# Editing a nanobody against a HAD hydrolase-like protein

The nanobody covers a mostly helical surface of a HAD hydrolase-like protein from Campylobacterales, where positively charged side chains lie among polar and hydrophobic ones. Structures and outcomes here are all model predictions, and experiments could tell a different story.

Target, possibly one domain of the protein: MINIENIKNIIFDFDGVILDSVELKTQSFAELFKEFTKNKVQELVKYHIQNCGISRYHKIQYFFENILCEEISDKEILNYAKLYSQLTKEKI

Starting nanobody: QVQLVESGGGLVQAGGSLRLSCAASGSISSILDMGWYRQAPGKERELVAAISTDDGDTYYADSVKGRFTISRDNAKNTVYLQMNSLKPEDTAVYYCAADVGDTPDPYWGQGTQVTVSS

Backbone model:
């Protein structure tokens, strides 16, 4: 089992290693929110890795409400989830 | 084009259960998510539950968590909403929705009435 510290080292020590050591879904989250601050997106990636049993809808909600401290509507969550699914399909 | 056919609505006493069904047909391979929305008189249509067609991830509105369960039968392209412990405030027209990647709006079913009496 890869612990969180090893995952952090892989992500930061190897440009592009995110693609090799992390699921395509993790890459899709980073790409989905690429217009946001890198530090905030990295917090989401940590949350995603630590919480594999939590749905992507909840992860999107967490990003806005807990990481960005912004409100997000259910309609917006579903729109992002739709885009996330498209990005994941494209990487397969 | 996607066509959605809803069934399972009706009248039920508070504390009772209903199961809604939504069968999808047409260009179903393009569907990314399916879900259930509801609209009570005088209120905006609101999300109830959604399920991803690729991995089965689910989302529930806070008002229904623990009482409603969304599920999908991939072989039948059908989504279900199991509604338990129904309350009068669950009374609404329930709409099935299917989101396709390239459209701003989902496809909608015609709606099925759910009425919960006290």
């Amino acid at each position: 089992m890869i612990n969180i510290e090893n995952i952090k080292n892989i992500i930061f020590d190897f440009d592009g290693v995110i693609l090799d050591s992390v699921e395509l879904k993790t890459q899709s989250f980073a790409e989905l929110f690429k217009e946001f601050t890198k530090n905030k997106v990295q917090e989401l990636v940590k949350y995603h890795i630590q919480n594999c049993g939590i749905s992507r809808y909840h992860k999107i909600q967490y990003f806005f409400e807990n990481i960005l401290c912004e409100e997000i509507s259910d309609k917006e969550i579903l729109n992002y989830a739709k885009l996330y699914s498209q990005l994941t399909k494209e990487k397969i | 084009q996607v066509q959605l056919v809803e069934s399972g609505g009706g009248l039920v006493q508070a504390g009772g259960s209903l199961r809604l069904s939504c069968a999808a047909s047409g260009s179903i391979s393009s569907i990314l998510d399916m879900g259930w929305y509801r609209q009570a008189p005088g209120k905006e249509r609101e999300l109830v539950a959604a399920i991803s067609t690729d991995d089965g991830d689910t989302y529930y509105a806070d008002s229904v968590k623990g009482r409603f369960t969304i599920s999908r039968d991939n072989a039948k392209n059908t989504v279900y909403l199991q509604m338990n412990s129904l309350k009068p405030e669950d009374t609404a027209v329930y709409y099935c929705a299917a989101d396709v990647g390239d459209t701003p709006d989902p496809y909608w079913g015609q709606g099925t009435q759910v009425t919960v009496s006290s």

Numbering is sequential along each chain, rather than by an antibody scheme. Each candidate is compared with the baseline, the best design so far. Edits are always on the nanobody.

## I51L/D55E

Problem: In CDR2, I51 grazes target Y57 and D55 forms a salt bridge with target K25. What does I51L/D55E do?

Solution: Predicted affinity is essentially unchanged, so the baseline stays. L51 remains marginal, and E55 bridges to target K25 and R56. However, binder D33 loses its bridge to R56, so the longer acid may simply redistribute charge pairing.

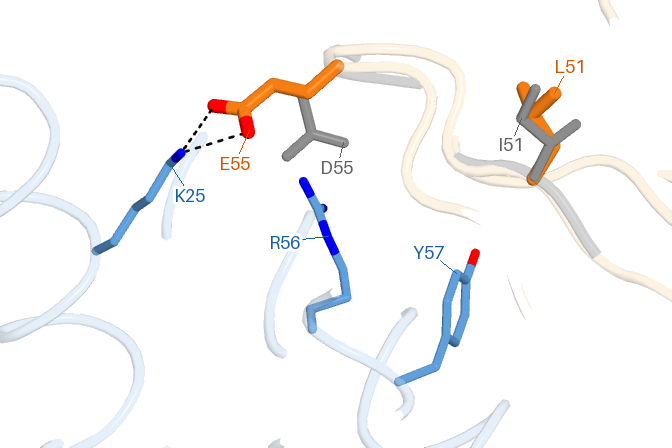
I51L/D55E near target K25, R56 and Y57, with old side chains gray, new ones orange and target residues blue. Dashes in these pictures mark polar contacts in a single prediction; some don't hold up in repeat predictions, and the text doesn't count them.

## S52I/D57I/D99K

Problem: Binder S52 hydrogen-bonds to target R56. Binder D57 bonds to that arginine's backbone and rests against target S55 and Y57, while CDR3's D99 meets target K82. How does S52I/D57I/D99K fare?

Solution: It ranks worse and is dropped, with no reliable binding pose. Lost hydrogen bonds or a lysine facing target K82 could be responsible.

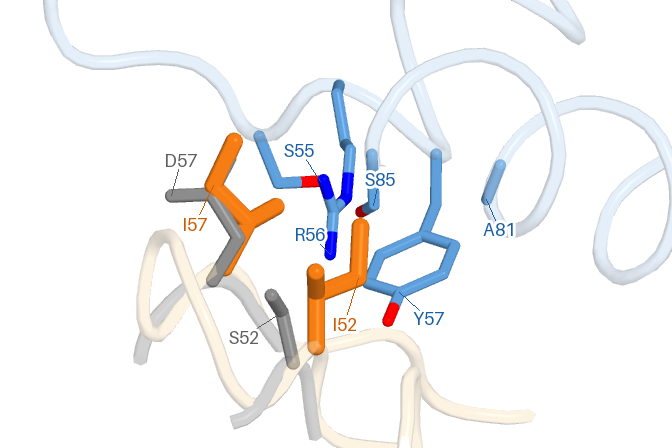
S52I/D57I overlaid on the baseline pose, near target S55, R56 and Y57.

## S52A/D57E/T103S

Problem: Binder S52 and D57 engage target R56, and the backbone of T103 bonds to target K82. What follows from S52A/D57E/T103S?

Solution: Predicted affinity increases, making this the baseline. A52's backbone bonds to target Y57, and S103 preserves the K82 bond. E57 keeps its bond to the R56 backbone and adds a salt bridge to that arginine, while binder D33 loses its own. Binder A50 also meets target L78. Glutamate's reach plausibly helps, though no edit is isolated.

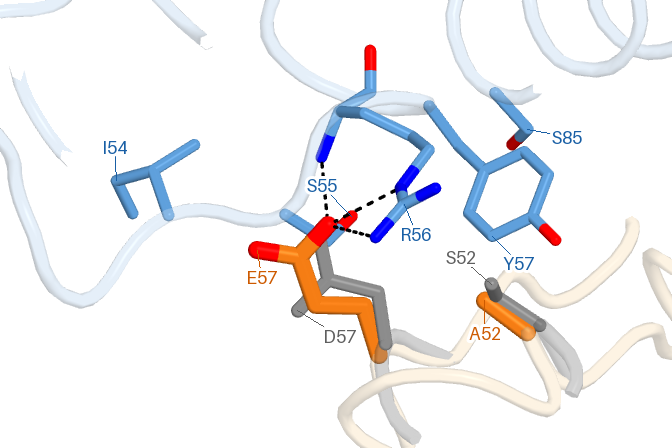
S52A/D57E beside target S55, R56 and Y57.

## T53V/D102G

Problem: Binder T53 has no stable target contact, and D102 hydrogen-bonds to target Q86. Where does T53V/D102G rank?

Solution: It ranks better and is carried forward. V53 still lacks a steady partner, G102 only brushes Q86, and binder L32 gains contact with Q86. Glycine may let CDR3 settle differently, but the contacts do not clearly explain the predicted gain.

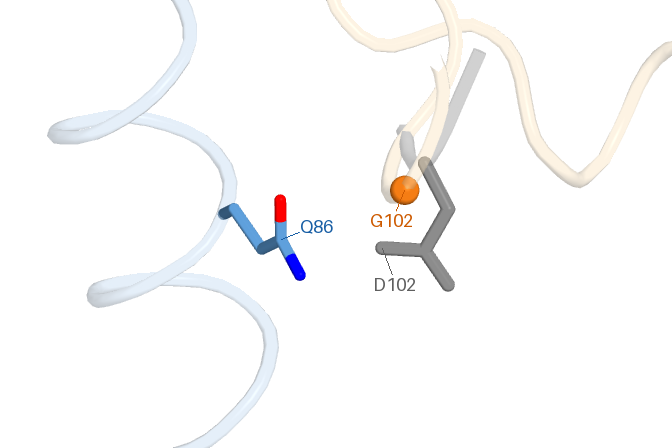
D102G next to target Q86.

## S29E/D55N

Problem: The backbone of CDR1's S29 bonds to target K89, and binder D55 now pairs with target K25 and R56. What is the effect of S29E/D55N?

Solution: A large predicted loss rules it out, and no dependable pose emerges. Asparagine cannot form salt bridges, unlike the glutamate tolerated earlier, so position 55 may need its charge. S29E could also contribute.

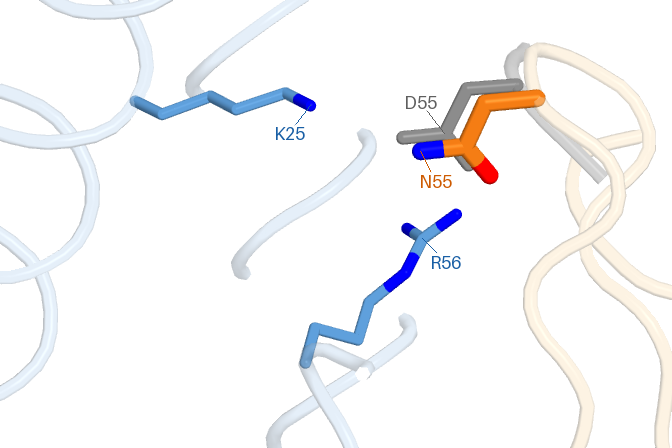
D55N with target K25 and R56.

## L32F/T58R/S103R

Problem: Binder L32 lies against target S85 and Q86, T58 skims target S55, Y57 and H58, and S103's backbone bonds to target K82. How does L32F/T58R/S103R compare?

Solution: Predicted affinity decreases, and the baseline holds. F32 additionally reaches target K89, R58 stays peripheral, and R103 retains the backbone bond. The added arginines may be unwelcome on this positively charged surface.

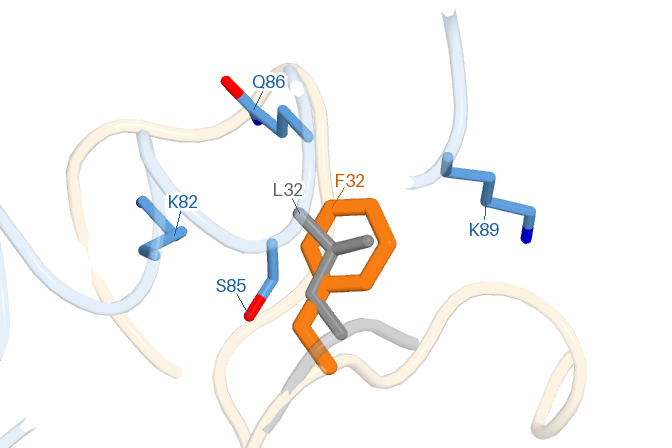
L32F among target K82, S85, Q86 and K89.

## A52E/E57D

Problem: Binder A52 sits against target R56 and bonds through its backbone to target Y57, while binder E57 salt-bridges to R56. What happens with A52E/E57D?

Solution: The candidate ranks far worse and is discarded, lacking a credible pose. The starting design accommodates D57, so suspicion falls more on E52, which may crowd the site despite complementing the arginine's charge.

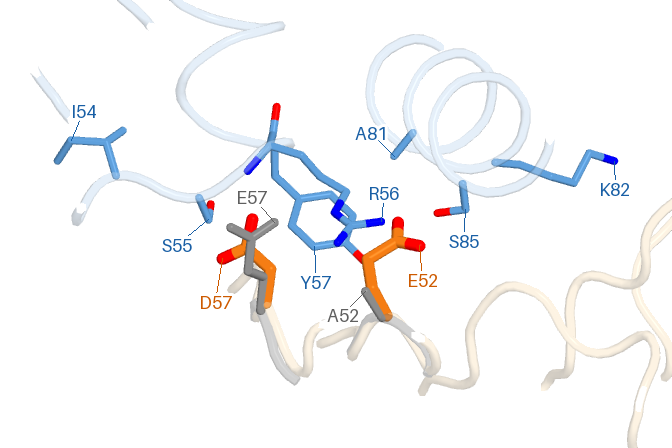
A52E/E57D superimposed on the baseline pose, near target S55, R56 and Y57.

## D99W/G101P

Problem: Binder D99 contacts target K82, and G101 lightly touches target Q86. What does D99W/G101P bring?

Solution: The result is a predicted loss, so neither edit stays. W99 still meets K82, P101 rests against Q86, and binder D33 gains a hydrogen bond to target S85. Losing a negative charge near the lysine, or stiffening CDR3, may outweigh those additions.

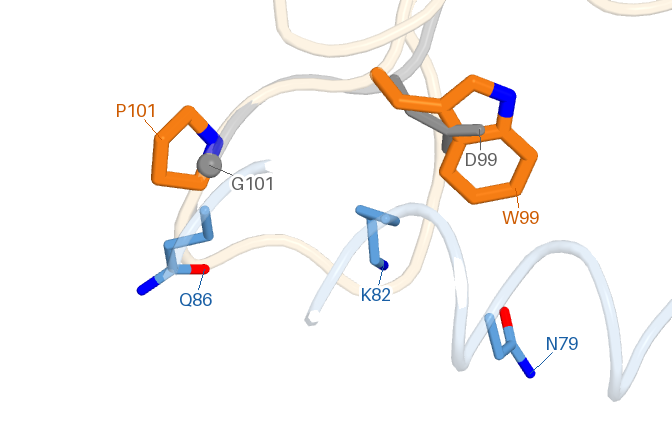
D99W/G101P near target N79, K82 and Q86.

## D33Q/T58F

Problem: Binder D33 hydrogen-bonds to target Y57, while T58 skirts target S55, Y57 and H58. How does D33Q/T58F perform?

Solution: A large predicted gain makes it the new baseline. Q33 keeps the hydrogen bond, lies against target Y57 and also bonds to the backbone of target L78. Binder Y59 gains contact with L78, whereas F58 stays peripheral. Glutamine is longer than aspartate and can donate a hydrogen bond to a backbone carbonyl. That makes it the likelier contributor, although the edits are not separated.

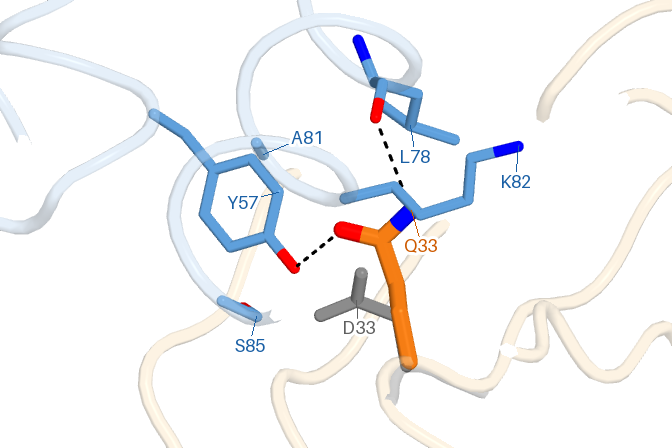
D33Q among target Y57, L78, A81 and K82.

## Y59N/P104L

Problem: Binder Y59 spans target Y57, D74, I77 and L78, hydrogen-bonding to D74. P104 just brushes target K82. What comes of Y59N/P104L?

Solution: Predicted affinity falls, and the candidate is set aside. N59 retains only target Y57, and L104 stays marginal. Binder Q33 gains contact with target K82 but no longer lies against Y57. Asparagine is probably too small to cover the tyrosine's patch.

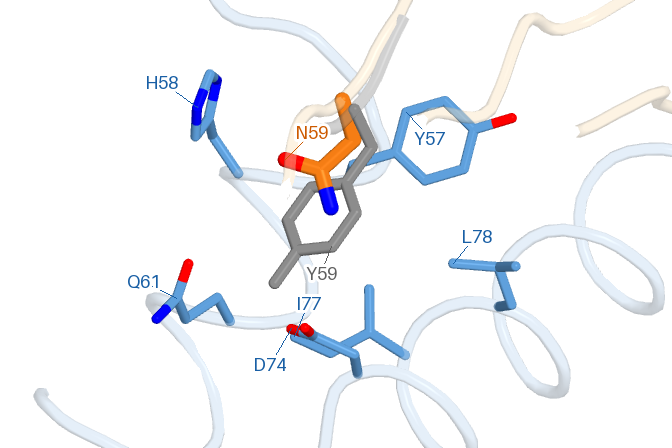
Y59N facing target Y57, D74, I77 and L78.

## L32E/F58W

Problem: Binder L32 rests on target S85 and Q86, and F58 grazes target S55 and Y57. Where does L32E/F58W land?

Solution: It ranks worse, leaving the baseline in place. Yet E32 adds a salt bridge to target K89, W58 and binder Y59 meet target H58, and binder V100's backbone bonds to target K82. These contacts do not explain the outcome, though stripping water from glutamate may cost more than its bridge repays.

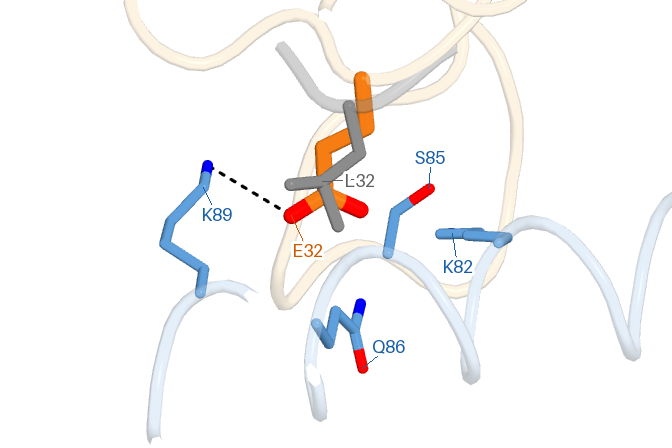
L32E near target S85, Q86 and K89.

## E57W/Y59M

Problem: Binder E57 holds target R56 by its side chain and backbone, and Y59 covers the patch around target D74. What does E57W/Y59M change?

Solution: Predicted affinity drops sharply, and the edits are rejected. W57 touches target R56, Y57, L78 and A81 but loses glutamate's polar bonds. M59 reaches only target Y57 and D74, without a hydrogen bond, and binder A52 loses its contacts. Hydrophobic bulk apparently cannot replace this polar network.

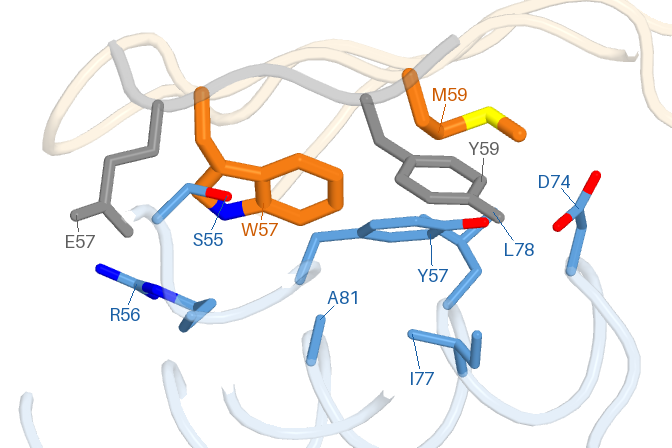
E57W/Y59M with target R56, Y57, D74 and L78.

## Y59N/D99S

Problem: Binder Y59 bonds to target D74 and leans on I77 and L78, while D99 adjoins target K82. How does Y59N/D99S rank?

Solution: It ranks far worse and is not kept, its pose uncertain. Y59N retains a pose when paired with P104L, so removing the acid near K82 may compound the loss of the ring.

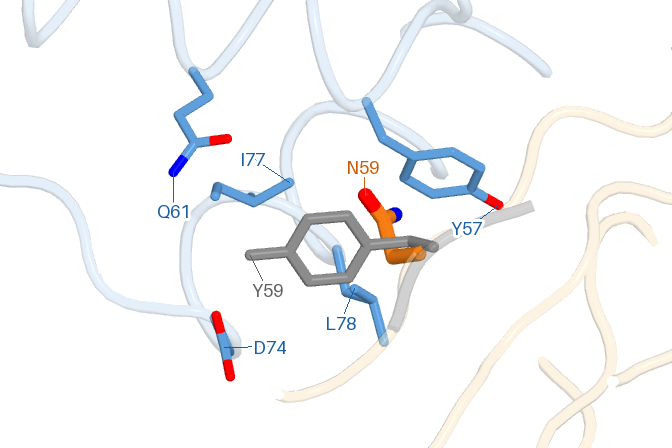
Y59N overlaid on the baseline pose, near target Y57, D74, I77 and L78.

## A52L/E57P

Problem: Binder A52 and E57 both contact target R56, with A52's backbone also bonding to target Y57. What results from A52L/E57P?

Solution: The predicted loss is large, with no trustworthy pose, and the baseline stands. Leucine may be too bulky, while proline removes the charge and could distort CDR2.

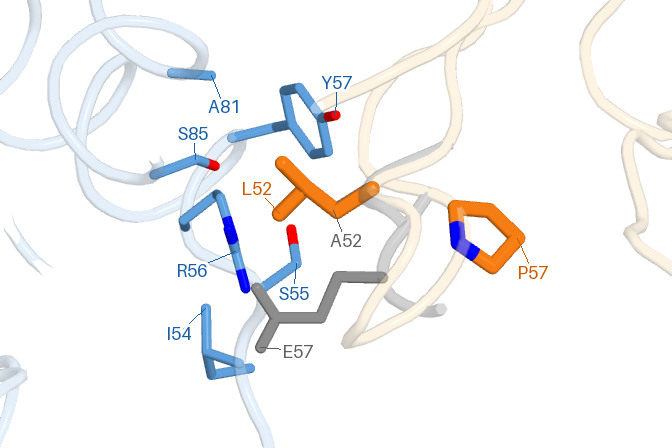
A52L/E57P placed on the baseline pose, beside target S55, R56 and Y57.

## A52K/Y59K

Problem: Binder A52 nestles against target R56, and Y59 bonds to target D74 beside I77 and L78. How does A52K/Y59K do?

Solution: Predicted affinity decreases steeply, so it is discarded. The model cannot place it reliably. K52 would put bulk and like charge beside R56, and K59, though it could pair with D74, lacks tyrosine's broad ring.

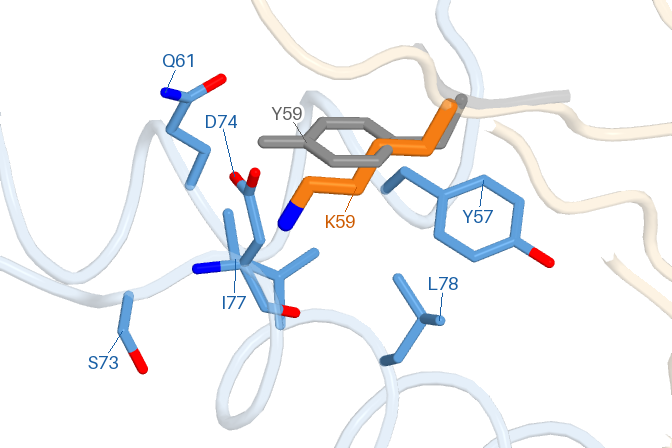
Y59K superimposed on the baseline pose, near target Y57, D74, I77 and L78.

## S30T/D99L

Problem: Binder S30 skims target K89, and D99 lies against target K82. What is the outcome of S30T/D99L?

Solution: It ranks worse and is dropped. T30 stays marginal, and both L99 and binder L32 touch K82, but binder Q33 loses its bond to the target L78 backbone. That loss or the missing negative charge could be the cause.

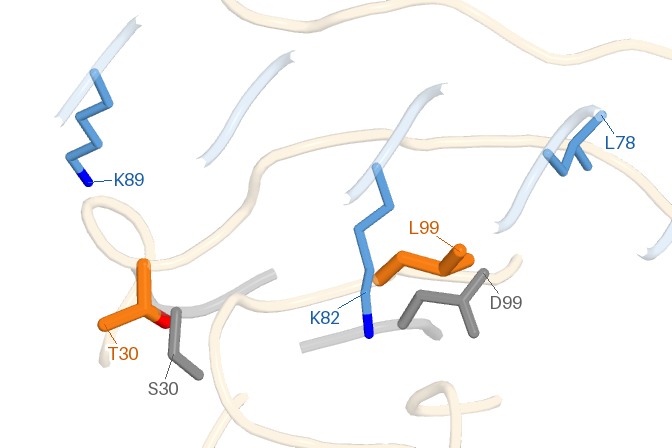
S30T/D99L near target L78, K82 and K89.

## The resulting design

The best design combines S52A/D57E/T103S, T53V/D102G and D33Q/T58F. It ranks far better than the start, with a confidently modelled interface.

Final nanobody: QVQLVESGGGLVQAGGSLRLSCAASGSISSILQMGWYRQAPGKERELVAAIAVDDGEFYYADSVKGRFTISRDNAKNTVYLQMNSLKPEDTAVYYCAADVGGSPDPYWGQGTQVTVSS

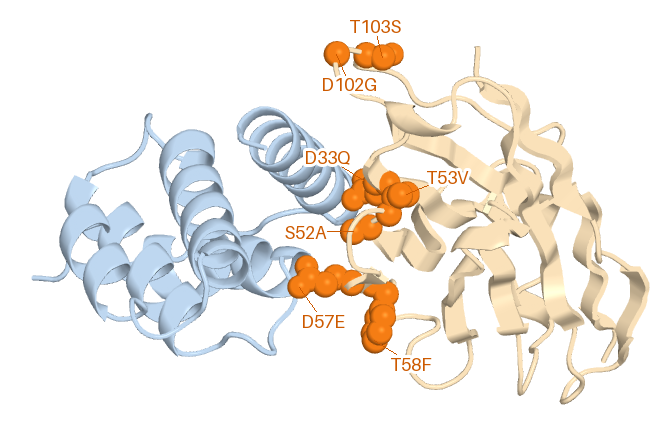
The final complex, with the target pale blue, the binder pale orange and side chains that differ from the start as orange spheres.

## What this target wants

Around target R56, the predictions favor acids at binder positions 54, 55 and 57, with glutamate at 57, beside a small alanine at 52. Every candidate with a larger residue at 52 loses its pose, although each carries other edits too.

The target's Y57, D74, I77 and L78 patch suits binder Y59, which offers both a ring and a hydroxyl, supported by L47 and A50. Glutamine at binder position 33 links target Y57 to the L78 backbone.

Along the target helix from K82 to K89, the predictions favor keeping binder L32 and D99, with backbone hydrogen bonds from S29, G102 and S103.

They argue against adding positive charge, removing the acids at binder positions 55, 57 or 99, and replacing Y59. An extra contact alone is no assurance of a predicted gain.